The target was a DUF192 domain-containing protein from Flavobacteriaceae.

Target sequence: MRKTLKKLSLLGGIVLTLTACKENPKNKVITTPEITFQKDGELYFVNAEKDTLKHLEIETAVSSYEQQTGLMYRKQMQENRGMLFMYNNERPRPNFYMKNTYIPLDLIYINSNNIVVDINRDAKPLNESPIPSQAPAQYVLEVNGNKAQAWNISKGDSIILHLN

Starting minibinder sequence: DEEEFAFSAPIFDPDILKLERVEEGEEGDAFRREQLQKLRDHLEIVLELKAKAIAAGNEKELRRLERQERFFREVIRQAEEALQ

Backbone model:
């Protein structure tokens, strides 16, 4: 009798406490939603011999809001994709950073003649320090980290840009 | 001459995701309410920019801002639940 009552009481108590512990909303982690890629065009890297080195789908960042947001809070980007920051003048762009940015990135700086003039490789997620660059650029292209090397992209290569 | 800024303030507080790590009790709730207000203020910026994009007929920008609106509405929804 005592042994059976203990067992039934313990099982009932354990089951109730386990179900109660399942509901703990006070410490719920906020999960950011996925931010889907929006294709605005295509970009080709071309060497001096006119060989195509790589073809990308691109999303453009044109407005001040888009350029400040960039790839922040995105959890992934497909390897054949990038974000092209487009400015209205050619200037050094020394103020890029990885604040709120989870994807490791290469930054490819492109002048008004569509020539690659600088590359910052493998910028680390969440690093808030400005990424230095002194080369005047009209565009900055962000791609997944280490891809510029994998695609053999170098200073002096060109881009061809097709916007929708 | 068009003004170019080399560095600008963040569009929203980068500490927004810290809601899940704040102490419980009145101090934690005050912090969560402050963060929630920053999220709501940012959503208002997105809504104002949407209105401008509609007026300008800028469909690309409108789609971008609609995506941002969905993001902030969901984060706000979760932050409001955390305050119950």
């Amino acid at each position: 009798m005592r042994k059976t009552l203990k067992k039934l009481s313990l099982l009932g108590g354990i089951v109730l406490t386990l179900t109660a512990c399942k509901e703990n909303p006070k410490n719920k982690v906020i999960t950011t939603p996925e931010i889907t890629f929006q294709k605005d065009g295509e970009l080709y890297f071309v060497n001096a011999e006119k060989d195509t080195l790589k073809h990308l789908e691109i999303e453009t960042a044109v407005s001040s809001y888009e350029q400040q947001t960039g790839l922040m809070y995105r959890k992934q980007m497909q390897e054949n994709r990038g974000m092209l920051f487009m400015y209205n003048n050619e200037r050094p762009r020394p103020n890029f950073y990885m604040k709120n940015t989870y994807i490791p990135l290469d930054l490819i700086y492109i002048n008004s003649n569509n020539i690659v003039v600088d590359i910052n490789r493998d910028a680390k997620p969440l690093n808030e320090s400005p990424i230095p660059s002194q080369a005047p650029a009209q565009y900055v292209l962000e791609v997944n980290g280490n891809k510029a090397q994998a695609w053999n992209i170098s200073k002096g290569d060109s881009i061809i840009l097709h916007l929708n | 001459d068009e003004e170019e800024f080399a560095f600008s303030a963040p569009i929203f507080d980068p500490d927004i995701l810290k809601l899940e790590r704040v102490e419980e009790g009145e101090e934690g709730d005050a912090f969560r309410r402050e963060q929630l207000q920053k999220l709501r203020d940012h959503l208002e910026i997105v809504l104002e920019l949407k209105a401008k994009a509609i007026a300008a007929g800028n469909e690309k920008e409108l789609r971008r801002l609609e995506r941002q609106e969905r993001f902030f509405r969901e984060v706000i929804r979760q932050a409001e639940e955390a305050l119950q």

All structures and binding outcomes here were computed predictions, not measurements.

## Mutant 1: Glu2→Met

Binder Glu2, in the N-terminal loop, had no steady target contact. Methionine was predicted to be neutral for binding, so the starting design remained the reference, the best design so far. Met2 lay against target Tyr97 in a shifted pose, but a contact so near the chain's end probably held little.

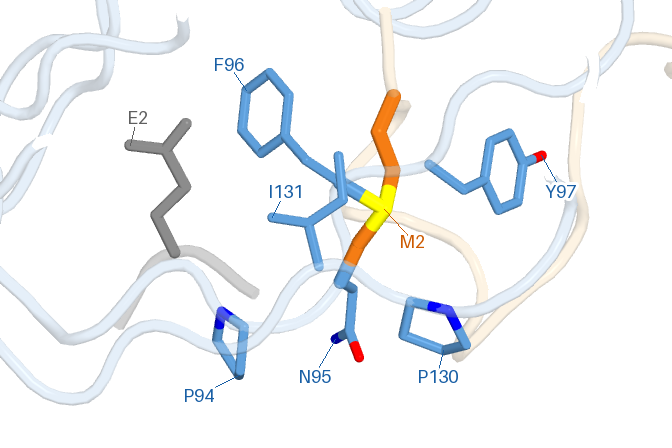
Glu2→Met near target Phe96 and Tyr97, with the old binder overlaid on the new pose, the old side chain gray, the new orange and target residues blue. These views use one predicted model apiece and draw its polar contacts as dashes; the text follows the consensus of the predictions, so the two can differ.

## Mutant 2: Phe71→Leu

Phe71, on binder helix 3, nestled among target Thr32, Pro33, Ile35 and Tyr73. Leucine versus the reference gave a large predicted advantage to the reference. The mutant could not be placed reliably on the target, so its contacts were unknown. Leucine was probably too small to span the patch the ring had covered.

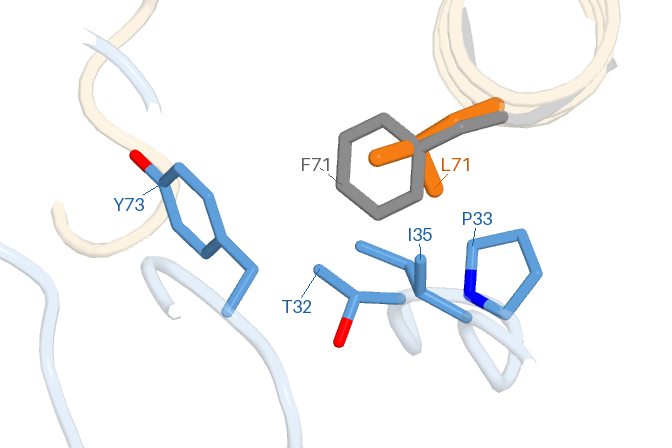
Phe71→Leu overlaid on the earlier pose, with target Thr32, Pro33, Ile35 and Tyr73.

## Mutant 3: Glu20→Met

Glu20, on binder helix 1, made no lasting contact. With methionine there, modelled binding was on a par with the reference, which was kept. The pose moved and Met20 reached target Ile30. A salt bridge formed to target Lys99 while one to Lys28 disappeared, perhaps an even trade.

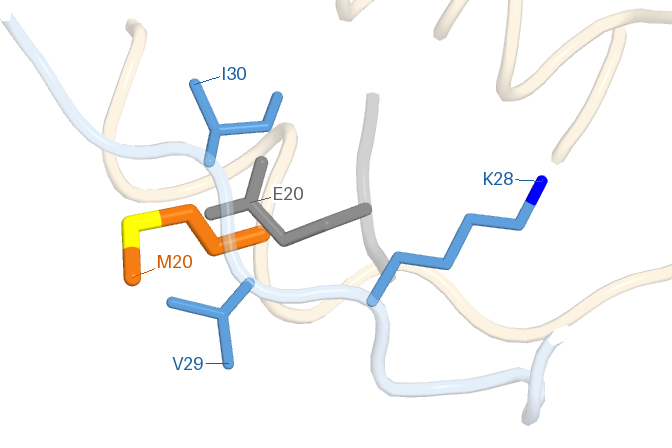
Glu20→Met beside target Lys28, Val29 and Ile30.

## Mutant 4: Gln68→His

Gln68, on binder helix 3, leaned on target Tyr65 and hydrogen-bonded to it. The predicted outcome for histidine was a large gain of affinity, and this mutant became the reference.

In a shifted pose, His68 kept both interactions and added target Ile35 and Thr69. Binder Ile16 also reached target Thr32 and Tyr73, although binder Arg64 lost salt bridges. Histidine probably suited this partly polar site because its ring offers a flat packing surface that can still hydrogen-bond.

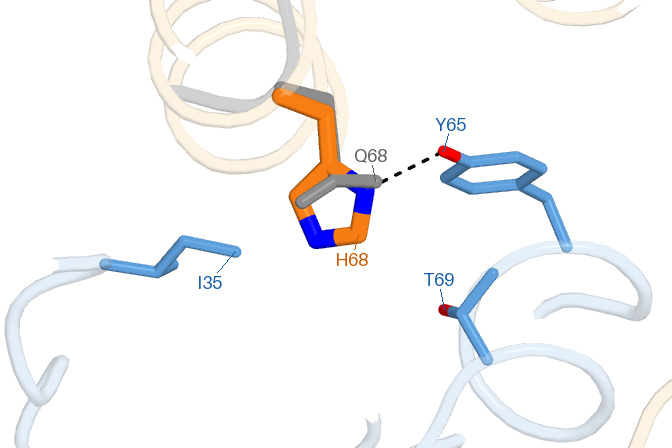
Gln68→His with target Ile35, Tyr65 and Thr69.

## Mutant 5: Glu4→Ala

Binder loop residue Glu4 only grazed target Asn88. The alanine mutant was flagged as probably indistinguishable from the reference in predicted binding, and was set aside. Ala4 held no steady contact, suggesting that the glutamate had contributed little.

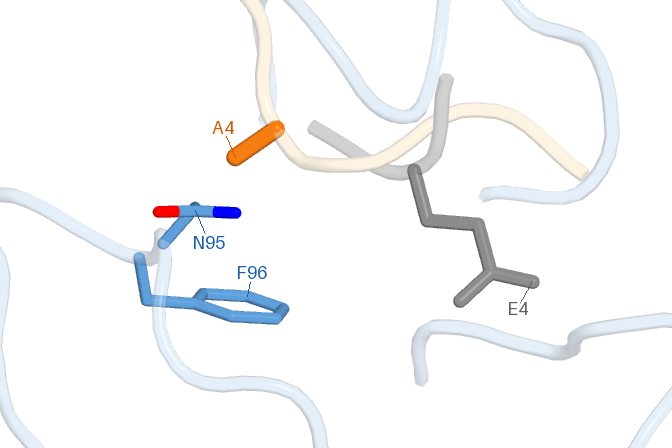
Glu4→Ala near target Asn95 and Phe96, with the old binder overlaid on the new pose.

## Mutant 6: Phe7→Asn + Leu49→Phe + Leu65→Tyr

Binder loop residue Phe7 rested on target Tyr97, while binder Leu49 (helix 2) and Leu65 (helix 3) both touched target Tyr65. The computed verdict was strongly destabilizing for binding, and the reference stood.

The pose shifted, with Asn7 hydrogen-bonding to target Gln67, Gln68, Tyr97 and Glu142. Both new rings still touched target Tyr65. They may have crowded a site that fitted leucines, but no single mutation could be blamed.

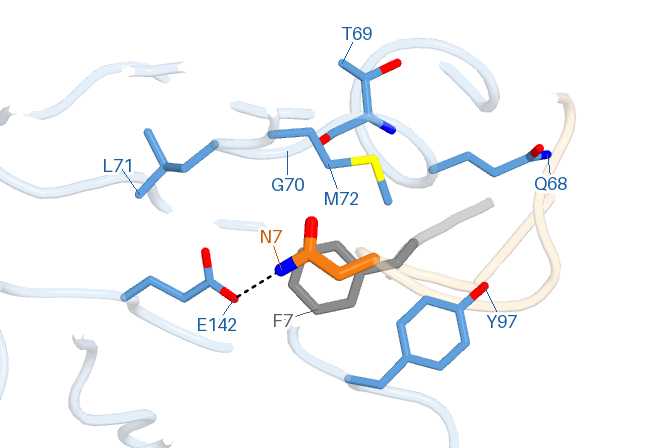
Phe7→Asn with target Gln68, Tyr97 and Glu142.

## Mutant 7: Pro14→Ile

Binder loop residue Pro14 lightly brushed target Tyr73 and Asn100. Against the reference, the predicted advantage went to the isoleucine mutant, which was carried forward.

Ile14 touched the same residues just as lightly, but nearby binder Phe12 gained packing against target Gln68 and Met72. Proline restricts the backbone, so replacing it may have let the loop settle more favorably.

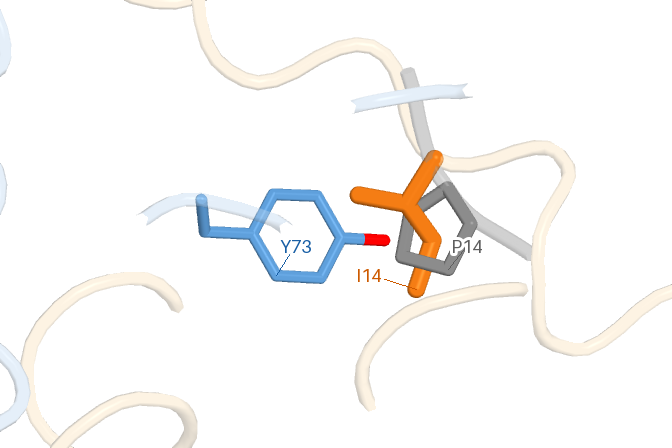
Pro14→Ile beside target Tyr73.

## Mutant 8: Phe12→Trp + Asp13→Leu + Leu19→Glu

In the binder's loop, Phe12 lay against target Gln68, Thr69 and Met72 and made backbone hydrogen bonds to Lys99 and Asn100. Binder Asp13 formed a salt bridge with target Lys99, and Leu19 on helix 1 touched target Ile30. Modelled binding showed a large loss relative to the reference, so the set was dropped.

In the altered pose, Trp12 and Glu19 had no steady partners, and Leu13 met target Tyr73. Extra bulk, the lost salt bridge or a charge beside a hydrophobic residue could each have contributed.

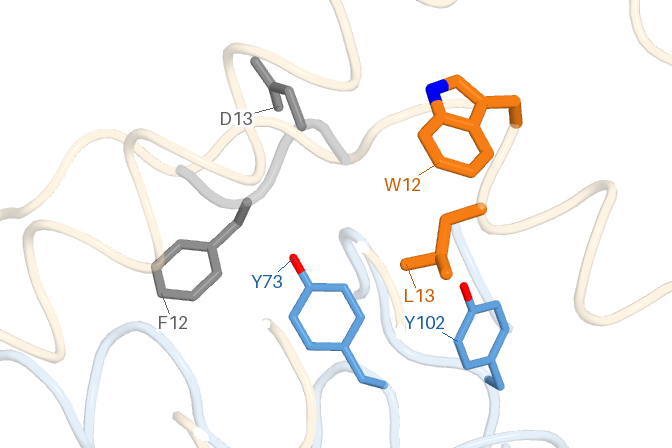
Phe12→Trp + Asp13→Leu near target Tyr73 and Tyr102, with the old binder overlaid on the new pose.

## Mutant 9: Ala6→Leu + Asp13→Glu + Glu23→Lys

Among these binder loop residues, Ala6 skimmed target Gln68, Asp13 paired with target Lys99, and Glu23 grazed target Asn27. No change in affinity was predicted, and the reference stayed. None of the replacements held a steady contact. The Lys99 salt bridge was perhaps dispensable, or offset by a new one between binder Asp1 and target Arg91.

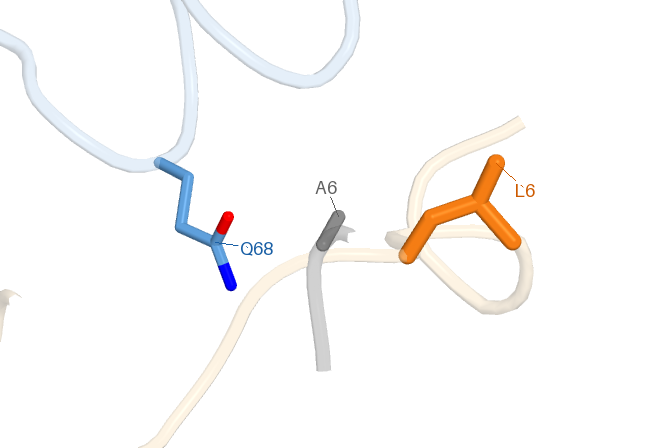
Ala6→Leu near target Gln68.

## Mutant 10: Ile14→Asn + Leu49→Phe + Leu65→Met

Binder Ile14 brushed target Tyr73 and Asn100 from the loop, and the two helical leucines flanked target Tyr65. This mutant was predicted to bind more loosely than the reference and was not kept.

Asn14 hydrogen-bonded to target Tyr73 and Asn100, while Phe49 and Met65 stayed on target Tyr65. Binder Phe12 lost its backbone bond to target Asn100. New hydrogen bonds may not have repaid the cost of shedding water, though Phe49, shared with mutant 6, was also a suspect.

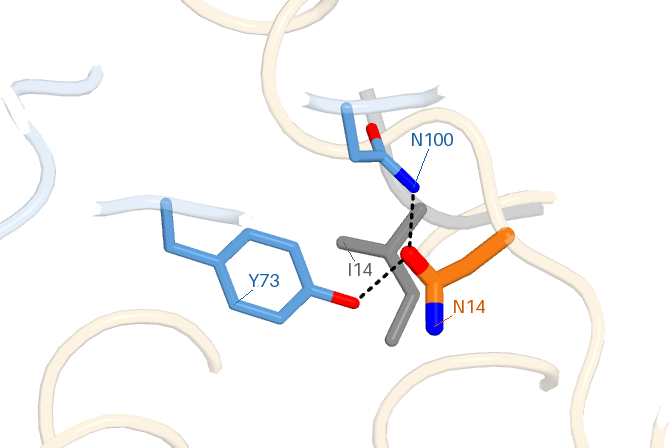
Ile14→Asn with target Tyr73 and Asn100.

## Mutant 11: Phe7→Pro

In the current reference, binder loop residue Phe7 had no steady partner. The computed verdict on proline was neutral, leaving the reference unchanged. Pro7 made a backbone hydrogen bond to target Tyr97, apparently to little effect.

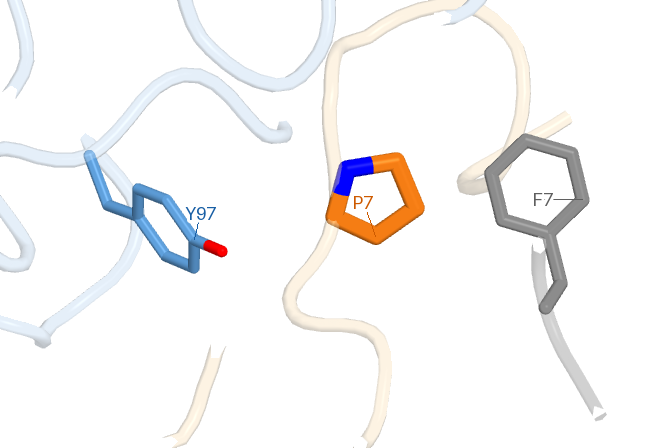
Phe7→Pro near target Tyr97, with the old binder overlaid on the new pose.

## Mutant 12: Glu24→Asp

Binder loop residue Glu24 touched target Asn27 and made a backbone hydrogen bond to it. Aspartate versus the reference was a predicted tie, so the reference held. Asp24 still touched and hydrogen-bonded to that asparagine, so the shorter acid probably did much the same job.

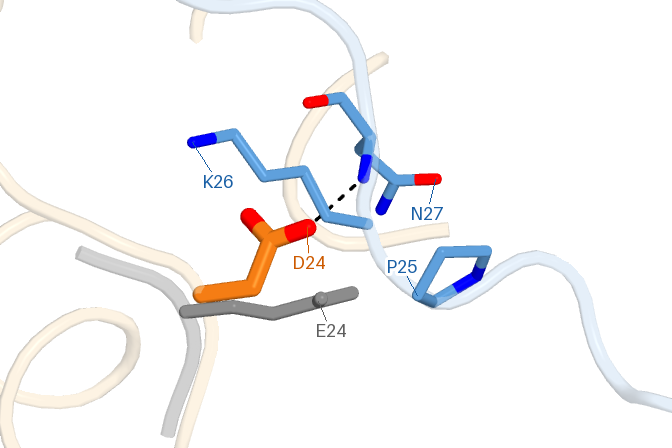
Glu24→Asp beside target Pro25, Lys26 and Asn27.

## Mutant 13: Phe7→Pro + Phe12→Pro + Glu24→Asp

In the binder's loops, Phe7 lacked a steady contact, Phe12 covered target Gln68, Thr69 and Met72, and Glu24 met target Asn27. Modelled binding showed a gain over the reference, and all three mutations were carried forward.

Pro7 now sat against target Ser64, Tyr65 and Gln68, Pro12 just grazed target Tyr73, and Asp24 touched target Lys28. Binder Phe5 gained a backbone-to-backbone hydrogen bond with target Tyr65, and binder Ile11 packed against target Tyr65 and Gln68. The other two mutations had each been neutral alone, which pointed to Pro12, by itself or in concert with them. The prolines may have shaped the loop so that its other residues fitted better.

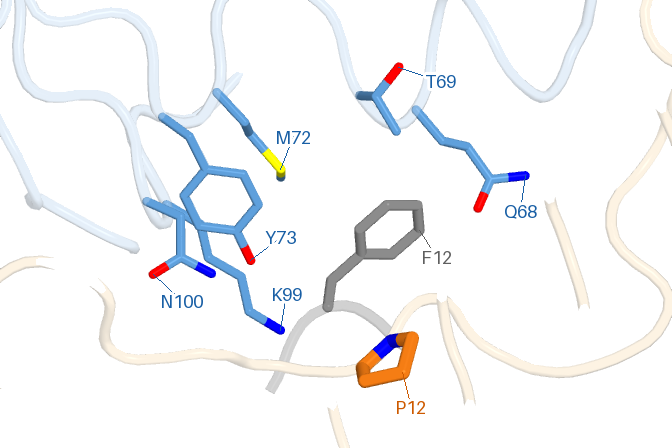
Phe12→Pro with target Gln68, Thr69, Met72 and Tyr73.

## Mutant 14: Val75→Asn

Val75, on binder helix 3, rested on target Thr32. The prediction for asparagine was no change in affinity, and it was not adopted. Asn75 touched target Pro33 instead, and contacts gained and lost elsewhere may have cancelled out.

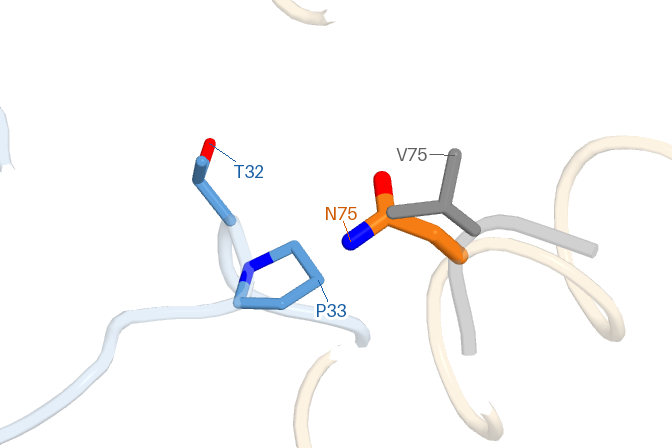
Val75→Asn with target Thr32 and Pro33.

## Mutant 15: Val75→Ile

The same binder valine, against target Thr32, next became isoleucine. Its expected binding was indistinguishable from that of the reference, which stayed. Ile75 reached both target Thr32 and Pro33. With polar and larger hydrophobic replacements both tolerated, this position probably contributed little.

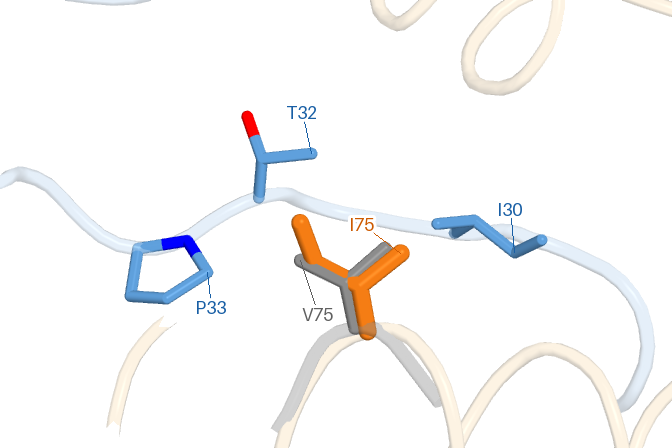
Val75→Ile with target Ile30, Thr32 and Pro33.

## Mutant 16: Glu4→Tyr + Leu17→Gly + Glu74→Met

Binder Glu4 (loop) skimmed target Ser63 and Ser64, binder Leu17 (helix 1) touched target Tyr102, and binder Glu74 (helix 3) touched target Pro33. The set was computed to be neutral for binding and was left behind.

Tyr4 packed against target Val62 and Ser63 and bonded through its backbone to Ser64. Binder Gly17 made a backbone hydrogen bond to target Tyr102, and Met74 stayed on target Pro33. Either gains balanced the loss of leucine's packing, or none of these side chains mattered much.

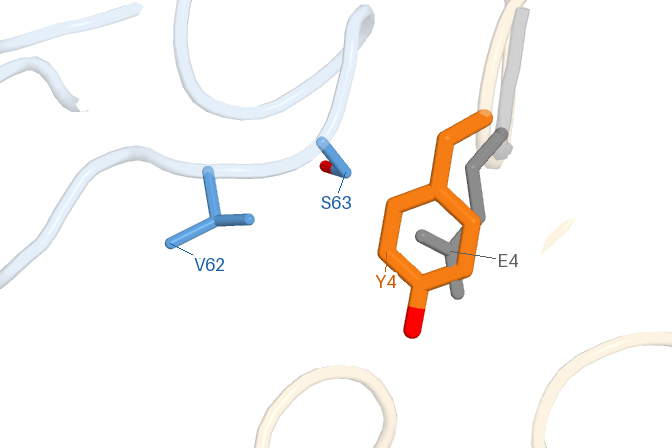
Glu4→Tyr with target Val62 and Ser63.

## Mutant 17: Ala82→Glu

Ala82, near the end of binder helix 3, touched target Lys28 and made a backbone hydrogen bond to it. Glutamate tied with the reference in predicted binding and was not retained. Glu82 lay against target Ile30 and formed no salt bridge with the lysine, probably exchanging one peripheral contact for another.

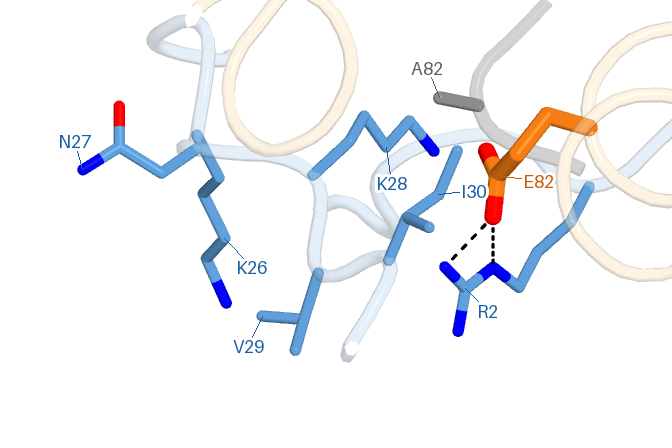
Ala82→Glu near target Lys28, Val29 and Ile30.

## What the predictions favored

The best design was mutant 13, carrying Phe7→Pro + Phe12→Pro + Pro14→Ile + Glu24→Asp + Gln68→His. It was predicted to bind far better than the start, with a confidently modelled interface.

Final sequence: DEEEFAPSAPIPDIDILKLERVEDGEEGDAFRREQLQKLRDHLEIVLELKAKAIAAGNEKELRRLERHERFFREVIRQAEEALQ

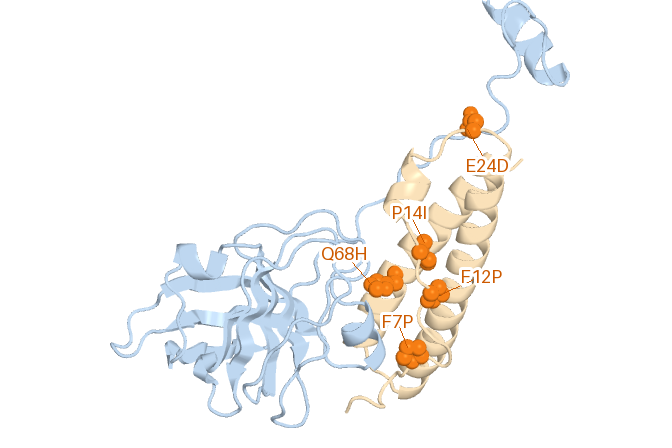
The final complex, with the target pale blue, the binder pale orange and side chains that differ from the start as orange spheres.

The predictions favored two rings on binder helix 3: phenylalanine at 71, covering target Thr32, Pro33, Ile35 and Tyr73, and histidine at 68, packing against and hydrogen-bonding to target Tyr65. Binder His42, Ile45, Val46, Leu49 and Leu65 also surrounded that tyrosine. Binder Lys60, Arg64 and Arg67 supplied positive charge opposite target Glu59 and Glu66, though they were never varied.

In the binder's N-terminal loop, shape seemed to matter more than bulk, with isoleucine favored at 14 and prolines at 7 and 12 in combination. Binder positions 2, 4, 20, 24, 75 and 82 tolerated the replacements tried.

The clearest thing to avoid was shrinking Phe71 to leucine. Less certainly, since these mutations came in groups, the predictions disfavored replacing the leucines around target Tyr65 with aromatic rings, and combining tryptophan at binder position 12 with leucine at 13 and an acid at 19, where leucine had covered target Ile30.